Fitting a helical minibinder to an aromatic surface on an Imm8 family protein

A binding site made of aromatic rings interspersed with charges poses two demands at once: the rings need close nonpolar cover, while the polar groups beside them need partners to replace the water they lose. Such a site, on the Imm8 family immunity protein from Pandoraea sp. ISTKB, was the target of an 89-residue helical minibinder. All structures and outcomes here reflect how a prediction model saw the interface, and none was measured in a laboratory.

Target sequence: MRAKIKSISNDEFDLESFRPDDPKSFFLTLRMRVGREGTATADDFELLVCSPAWLLKSTWQPTWGRHMLIVQEYDFHEIERFIHEYVDRCEGANWVEVATKLSR

Starting binder sequence: MKYLYKLLEVLYHYKQYGINDRVIKELKEFFEELKEAVEKGEVSAKELEKMRNALKRVMREQGSSEILEEILSYVEKALEKRRENGEEN

Computed backbone of the complex, before any changes:
């Protein structure tokens, strides 16, 4: 069974037009609706996309690095492509197994 | 929407670290910048609406604080004022 991205969005910004002031020091949370290929149903997943420069200033104490995608520079097209490629590799015997892989 | 983005960054720190002296300082500094920007007409009603929604979401999910309530109250007041005056613009 394979995962399919149904949508990628942000609650506050339109991703088609969003541009951080500094593409090399940014953060952006993404809401991803991912479901079974060939169905309309989906689960929500959150992803923090950020740059190392942003992490340097925003890590005030030890923090687990889960649910992150770290990129050197904001390029939504490239970020979106990377996410799609990762999700396309998420396979399992049932949806629970696939969703567990996506939650990492 | 640079003021919304700055608020979201400070709110991310609030979510990550909870209420502490550093988060409070960031929120207070943001609040002063926001008040100045609103007085200069640099913040649209749309940006204020998104700020209100983001503040309410964080306060519901992570708990409230005096500074968050002050900022939310200010944003709601600014929106009400814009609604009363927005028909003129």
């Amino acid at each position: 069974m394979r995962a399919k991205i149904k949508s990628i969005s942000n609650d506050e910004f339109d991703l088609e037009s969003f541009r951080p002031d500094d593409p090399k020091s940014f953060f952006l949370t993404l809401r991803m609706r991912v479901g079974r290929e060939g169905t309309a149903t989906a689960d929500d997943f959150e992803l923090l996309v950020c740059s190392p420069a942003w992490l340097l200033k925003s890590t005030w104490q030890p923090t687990w690095g889960r649910h992150m995608l770290i990129v050197q520079e904001y390029d939504f097209h490239e970020i979106e492509r990377f996410i799609h490629e990762y999700v396309d590799r998420c396979e399992g015997a049932n949806w629970v197994e696939v969703a567990t892989k996506l939650s990492r | 929407m640079k003021y919304l983005y700055k608020l979201l960054e400070v709110l991310y720190h609030y979510k990550q670290y909870g209420i502490n002296d550093r988060v409070i300082k960031e929120l207070k500094e943001f609040f002063e910048e926001l008040k100045e920007a609103v007085e200069k007409g640099e913040v649209s009603a749309k940006e204020l609406e998104k700020m209100r929604n983001a503040l309410k979401r964080v306060m519901r999910e992570q708990g409230s604080s005096e500074i968050l309530e002050e900022i939310l109250s200010y944003v709601e007041k600014a929106l009400e004022k814009r609604r009363e005056n927005g028909e003129e613009n």

The binder's first helix ran from the target's Glu12 and Phe13, across Phe27 and Trp54, to the loop bearing Trp60. Its second helix also met Trp60, and its third reached Glu12. Each trial edited the parent, meaning the best design so far, at several positions, so no outcome could be assigned with certainty to one edit.

Trial 1 made K2Q/L8F/H13Q. The binder's Lys2 had grazed the target's Asp21, Leu8 had rested on target Glu12 and Phe13, and His13 had hydrogen-bonded to target Ser58 while lying against Trp60. The edits were predicted to diminish binding. No reliable pose emerged, although crowding by phenylalanine or loss of the histidine ring could have been responsible.

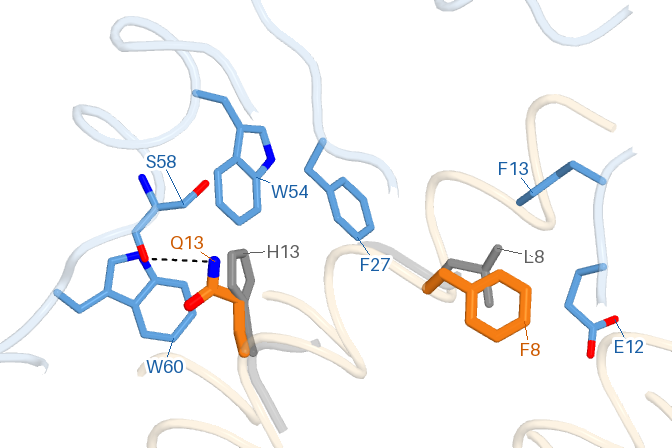
H13Q and L8F near target Glu12, Phe13, Ser58 and Trp60, with old side chains in gray, new ones in orange and target residues in blue. Each close-up shows one of several predicted models, with close polar atoms joined by dashes; the text goes by what most predictions agree on, which may be fewer bonds.

Trial 2 introduced Y5M/E9F/V23F. Binder Tyr5 had nestled among the target's Phe13, Phe18 and Phe27, hydrogen-bonding to the Phe27 backbone. Binder Glu9 had touched Phe27, hydrogen-bonded to Trp54 and formed a salt bridge with target Lys57, while Val23 had met target Trp60. The modelled interaction became much weaker. The binder could not be placed confidently, perhaps because neither methionine nor phenylalanine could reproduce those polar bonds.

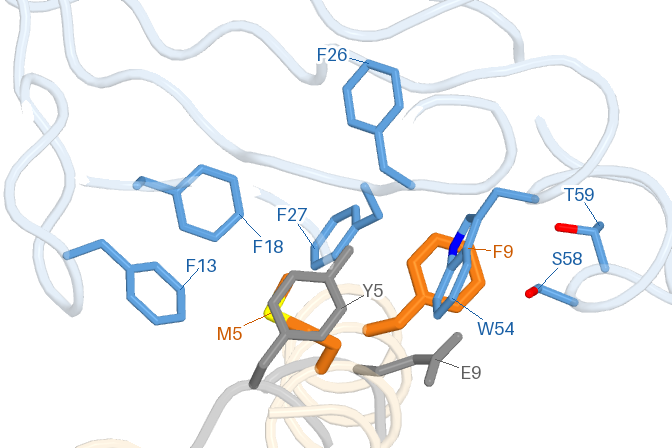
Y5M and E9F beside target Phe13, Phe18, Phe27 and Trp54.

In trial 3, E9G/R22Y/E26H removed the Glu9 side chain and replaced two second-helix residues lying on the target's Trp60. This design was inferior by the score. Gly9 only brushed target Phe27, whereas Tyr22 covered target Trp60 and Gln61 and His26 hydrogen-bonded to Trp60. These and other small gains apparently failed to offset the glutamate's lost bonds and a rearranged hold on target Ser58.

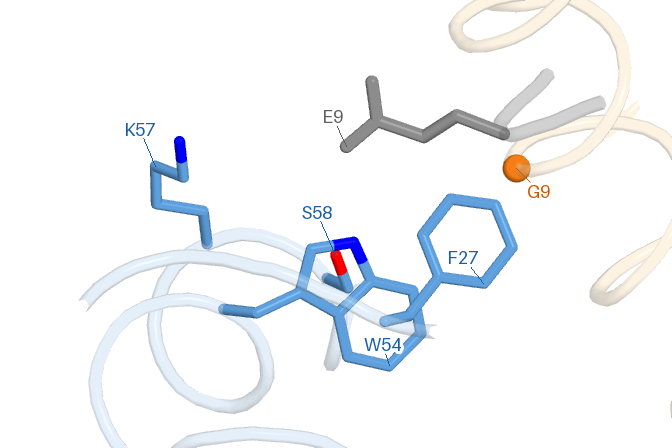
E9G facing target Phe27, Trp54 and Lys57.

Trial 4 combined L4F/E9V/R57K. Besides Glu9, it changed binder Leu4, which had leaned on target Glu12 and Phe13, and binder Arg57, which had paired with that same Glu12. The variant was predicted to bind far worse and had no dependable pose. Lysine preserved the positive charge, so the likelier costs were a bulky ring at position 4 and valine's inability to form polar bonds.

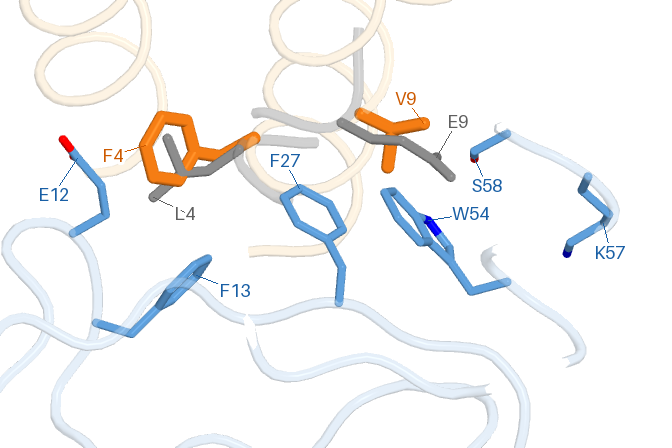
E9V and L4F with target Glu12, Phe13, Trp54 and Lys57.

The edits of trial 5, L4F/Y5N/Y17F, altered both binder residues 4 and 5 at the target's Phe13. They also changed Tyr17, which had hydrogen-bonded to the backbone of target Ser58 and Trp60 and lain against Trp60 and Gln61. They were expected to hurt considerably. With the pose unresolved, one plausible explanation was that asparagine was too short to fill the space of Tyr5, while Phe17 lacked a hydroxyl.

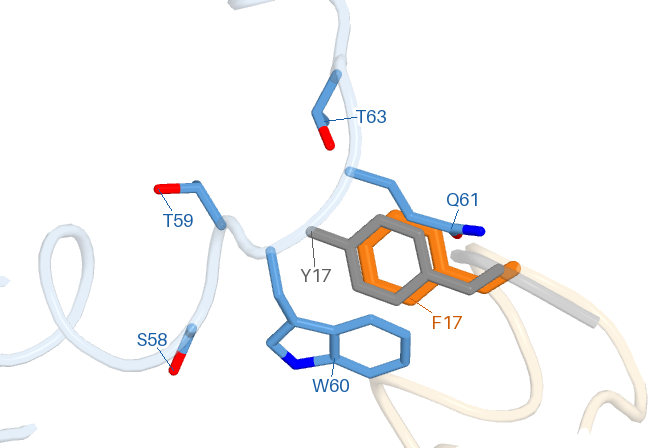
Y17F by target Ser58, Thr59, Trp60 and Gln61.

Trial 6 made H13Q/R22Q/V23N at three binder positions touching the target's Trp60, with His13 also bonded to target Ser58. Predicted binding diminished, and the placement was uncertain. Polar amides probably covered the indole less well than the ring and aliphatic surfaces they replaced.

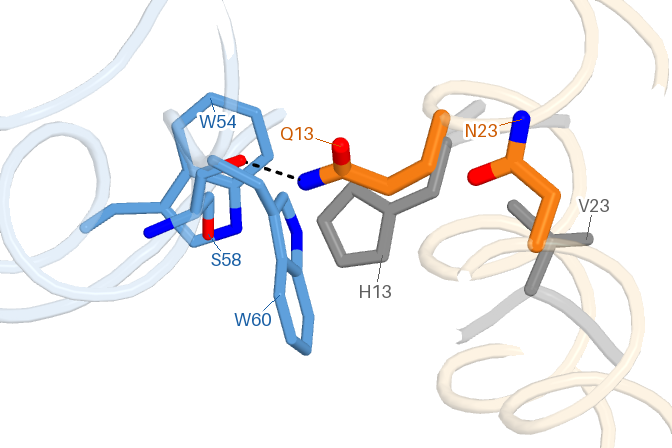
H13Q and V23N near target Trp54, Ser58 and Trp60.

Trial 7 applied M1G/Y5R/E26Y. The binder's Met1 had lain on target Phe13, Tyr5 in the phenylalanine cluster, and Glu26 on target Trp60. The result was markedly inferior by the score, without a trustworthy pose. Glycine offered Phe13 no side chain, and arginine would have brought a charge into a largely nonpolar recess.

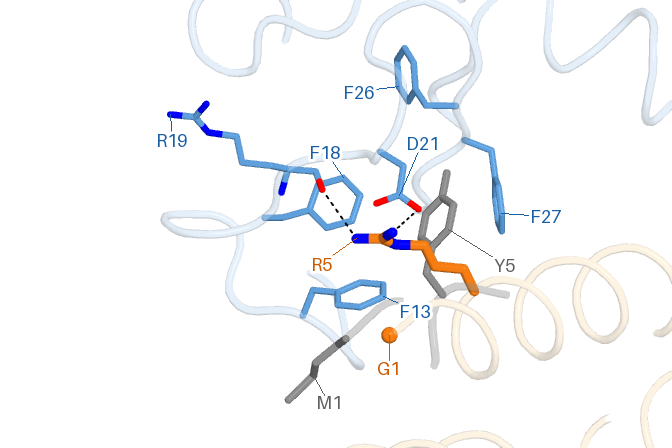
Y5R and M1G beside target Phe13, Phe18 and Phe27.

Trial 8 tested Y12Q/E39K/E66P. Binder Tyr12 had covered the target's Leu48 and Trp54, whereas Glu39 and Glu66 had made no lasting contact. Predicted binding was essentially unchanged, so the parent was retained. Gln12 kept both contacts and added target Phe27, binder Lys15 paired with target Glu46, and binder Ala54 settled against target Glu12. Position 12 evidently could do without a ring in this setting.

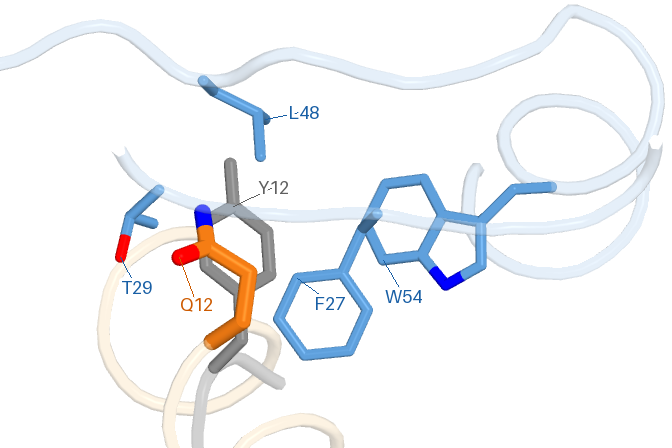
Y12Q among target Phe27, Thr29, Leu48 and Trp54.

In trial 9, L4Q/E9P/R22K replaced the binder's leucine at target Glu12 and Phe13, its glutamate at Trp54 and Lys57, and its arginine at Trp60. The modelled interaction weakened sharply, leaving no convincing pose. Proline, which lacks a backbone amide hydrogen, may have distorted the main binding helix as well as removing the carboxylate.

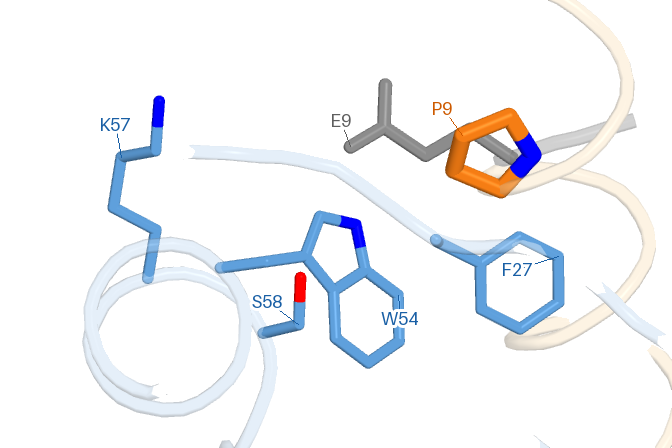
E9P opposite target Phe27, Trp54 and Lys57.

Trial 10 made Y5M/K50E/A54F. Along with Tyr5, this changed binder Lys50, which had hydrogen-bonded to the backbone of target Glu12, and binder Ala54, which had grazed that residue. The design was predicted to bind much worse and could not be positioned with confidence. Loss of the tyrosine was again a suspect, as was a new negative charge near the target's acidic loop.

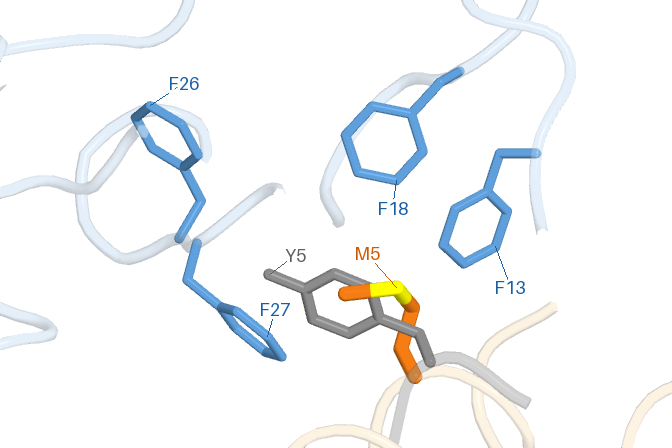
Y5M with target Phe13, Phe18, Phe26 and Phe27.

Trial 11 introduced Q16M/Y17H/M59I. Binder Gln16 had scarcely reached target Thr63, Tyr17 had bonded to the backbone of target Ser58 and Trp60, and Met59 had no persistent contact. These edits were predicted to boost binding greatly, and the design became the parent. Met16 now lay on target Trp54. His17 kept the Ser58 backbone bond, gave up the one to Trp60, and fitted against Thr59, Trp60 and Gln61, while Ile59 stayed off the interface. Binder Tyr12 also reached target Thr29, and Lys15 paired with target Glu46. Added nonpolar cover on Trp54 and a more compact ring against the loop may both have contributed.

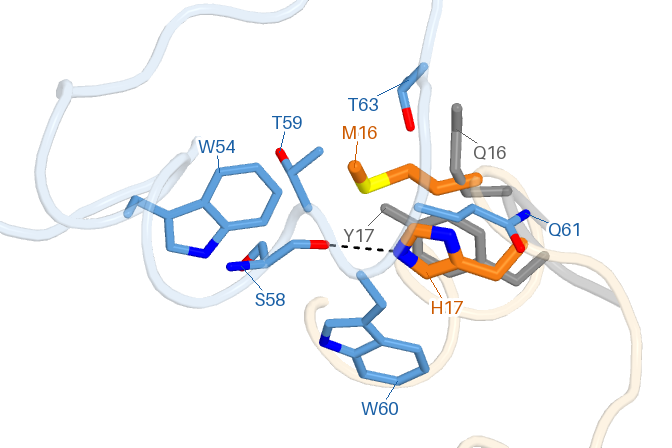
Y17H and Q16M along target Trp54, Ser58, Thr59, Trp60 and Gln61.

Trial 12 applied E9Q/V23R/A54Y to this parent, changing the binder's partner for target Lys57, its valine on Trp60 and its alanine beside Glu12. The modelled interaction was much weaker. Gln9 retained the Phe27 contact and the Trp54 hydrogen bond but lost the salt bridge. Arg23 still touched Trp60, and Tyr54 rested on Glu12. This suggested that the charge at position 9 mattered, although the two larger side chains could have carried costs of their own.

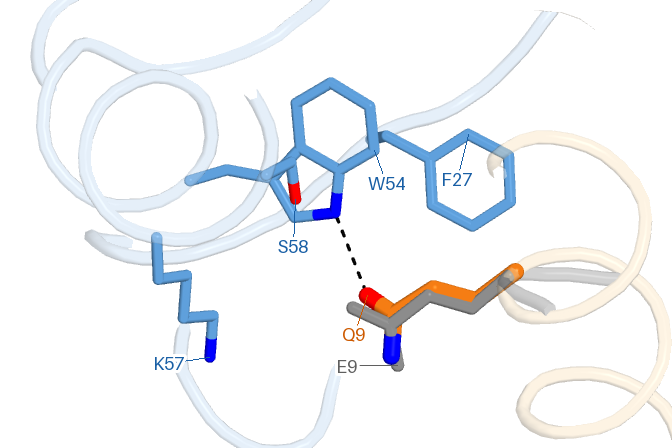
E9Q facing target Phe27, Trp54 and Lys57.

In trial 13, L4M/Y12Q/M16E replaced binder Leu4, on target Glu12 and Phe13; Tyr12, on target Thr29, Leu48 and Trp54; and Met16, also on Trp54. The combination was expected to hurt severely. Met4 lost Phe13, Gln12 touched only Phe27 and Trp54, and Glu16 merely skimmed the surface. Since Y12Q had been tolerated in trial 8, suspicion fell mainly on the other edits, particularly the exchange of nonpolar cover for a carboxylate.

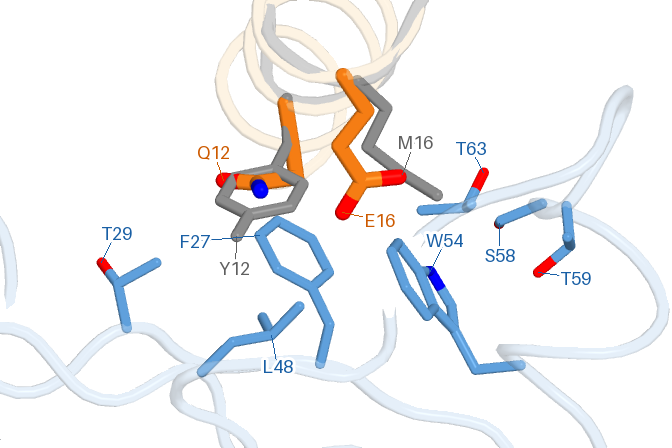
Y12Q and M16E near target Phe27, Thr29, Leu48 and Trp54.

Trial 14 made H17I/A54N/R57H. Binder His17 had bonded to the target's Ser58 backbone, Ala54 had grazed target Glu12, and Arg57 in this parent had bridged target Asp11 and Glu12. The variant was far inferior by the score. Ile17 kept Trp60 and Gln61 but lost the bond, and His57 had no stable contact. The binder's Glu9 salt bridge and Met16 contact also disappeared. New links from binder Asn54 and Lys50 to Glu12 seemingly could not compensate.

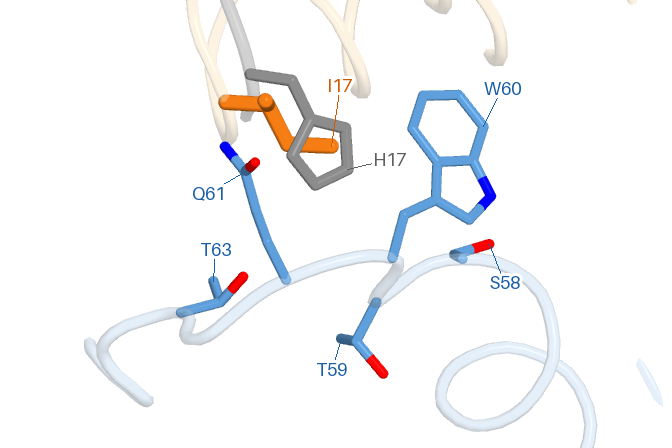
H17I beside target Ser58, Thr59, Trp60 and Gln61.

Trial 15 combined Y12F/R22Y/A54E, at binder positions that had touched the target's Thr29, Leu48 and Trp54, its Trp60, and its Glu12, respectively. Predicted binding fell steeply. Phe12 kept its contacts and added Phe27, and Tyr22 stayed on Trp60, but binder Glu54 sat close to the like-charged target Glu12. The salt bridges of binder Arg57 and Lys15 were lost, making electrostatic disruption the most plausible cause.

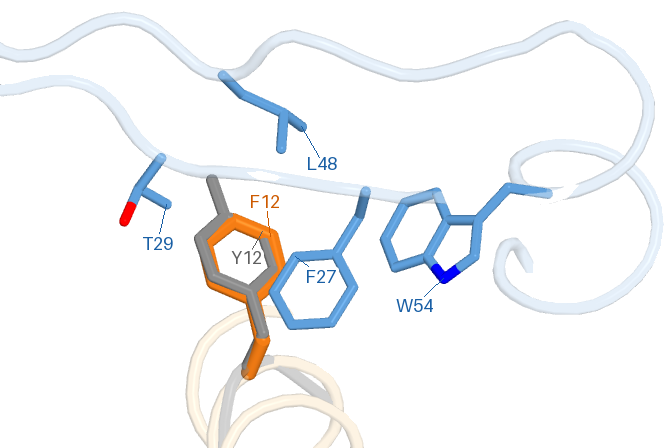
Y12F among target Phe27, Thr29, Leu48 and Trp54.

Trial 16 tested L8H/E9L/K50M. Binder Leu8 had lain on target Glu12 and Phe13, Glu9 had bonded to target Trp54 and Lys57, and Lys50 to the Glu12 backbone. The design was predicted to bind far worse, and its pose remained unsettled. The edits put a polar ring at a nonpolar contact and nonpolar chains at polar ones, a likely mismatch in both directions.

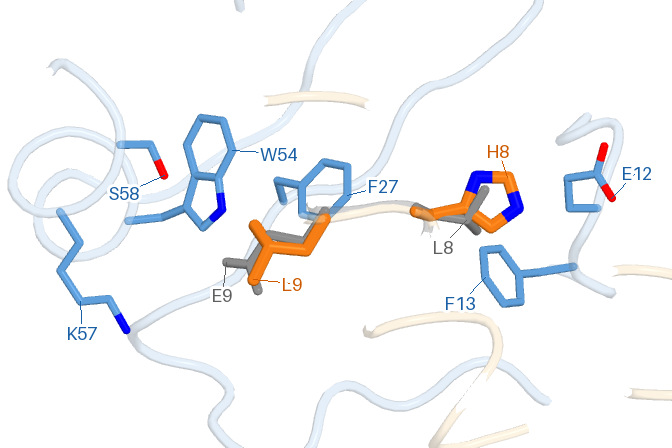
E9L and L8H with target Glu12, Phe13, Trp54 and Lys57.

Trial 17 introduced Y12M/E39K/E49R. Binder Tyr12 had spanned target Thr29, Leu48 and Trp54, while neither glutamate had engaged the target steadily. The edits were expected to help and were carried into a new parent. Met12 kept Leu48 and Trp54 but released Thr29, and binder Leu8 gained target Phe27. Flexible methionine may have let the helix seat more closely. Lys39 and Arg49 made no lasting contacts, though a benefit from their added positive charge could not be excluded.

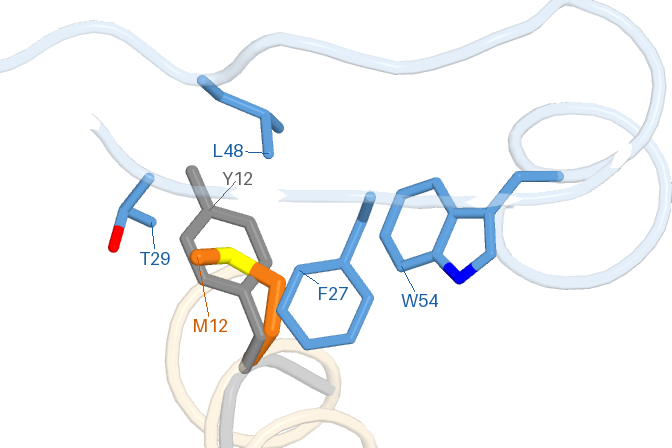
Y12M near target Phe27, Thr29, Leu48 and Trp54.

Trial 18 made L8A/E9I/R22E. Binder Leu8 had by then covered target Glu12, Phe13 and Phe27, Glu9 had held Trp54 and Lys57, and Arg22 had lain on Trp60. The modelled interaction grew much weaker. Ala8 hardly reached the two phenylalanines, Ile9 kept only Phe27, and Glu22 remained on Trp60. Lost packing and lost polar bonds probably outweighed a new contact between binder Ala54 and target Glu12.

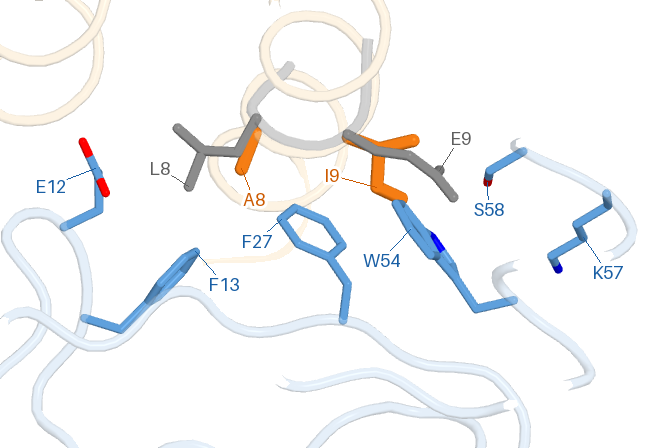
E9I and L8A beside target Phe13, Phe27, Trp54 and Lys57.

The best design overall was that of trial 17, carrying Y12M/Q16M/Y17H/E39K/E49R/M59I. It had a confidently modelled interface and was predicted to bind far better than the starting design.

Final binder sequence: MKYLYKLLEVLMHYKMHGINDRVIKELKEFFEELKEAVKKGEVSAKELRKMRNALKRVIREQGSSEILEEILSYVEKALEKRRENGEEN

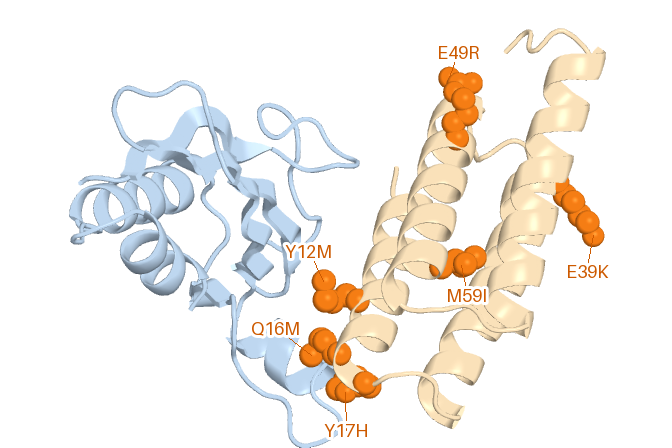
The final complex, with the target in pale blue, the binder in pale orange and side chains that differ from the start as orange spheres.

Taken together, the predictions favored a first helix that covered the target's rings while satisfying the polar groups between them. Binder Tyr5 suited the cluster of target Phe13, Phe18 and Phe27, supplying both a ring and a hydrogen bond to the backbone, with Leu4 and Leu8 alongside. Binder Glu9 served target Trp54 and Lys57 at once. Every design that replaced Tyr5 or Glu9 was predicted to bind worse, although other edits always accompanied the change.

Further along, the predictions favored methionines at binder positions 12 and 16 over the target's Leu48 and Trp54 patch, and histidines at 13 and 17 to bond with target Ser58 and pack against Trp60, supported by binder Arg22, Val23 and Glu26. At the edges they favored positive partners for target acids: Lys15 for Glu46, and Arg57 for Asp11 and Glu12. They argued against placing acids beside that acidic loop or at position 16, trimming nonpolar cover from the rings, and trading a hydrogen bond or salt bridge for hydrophobic bulk alone.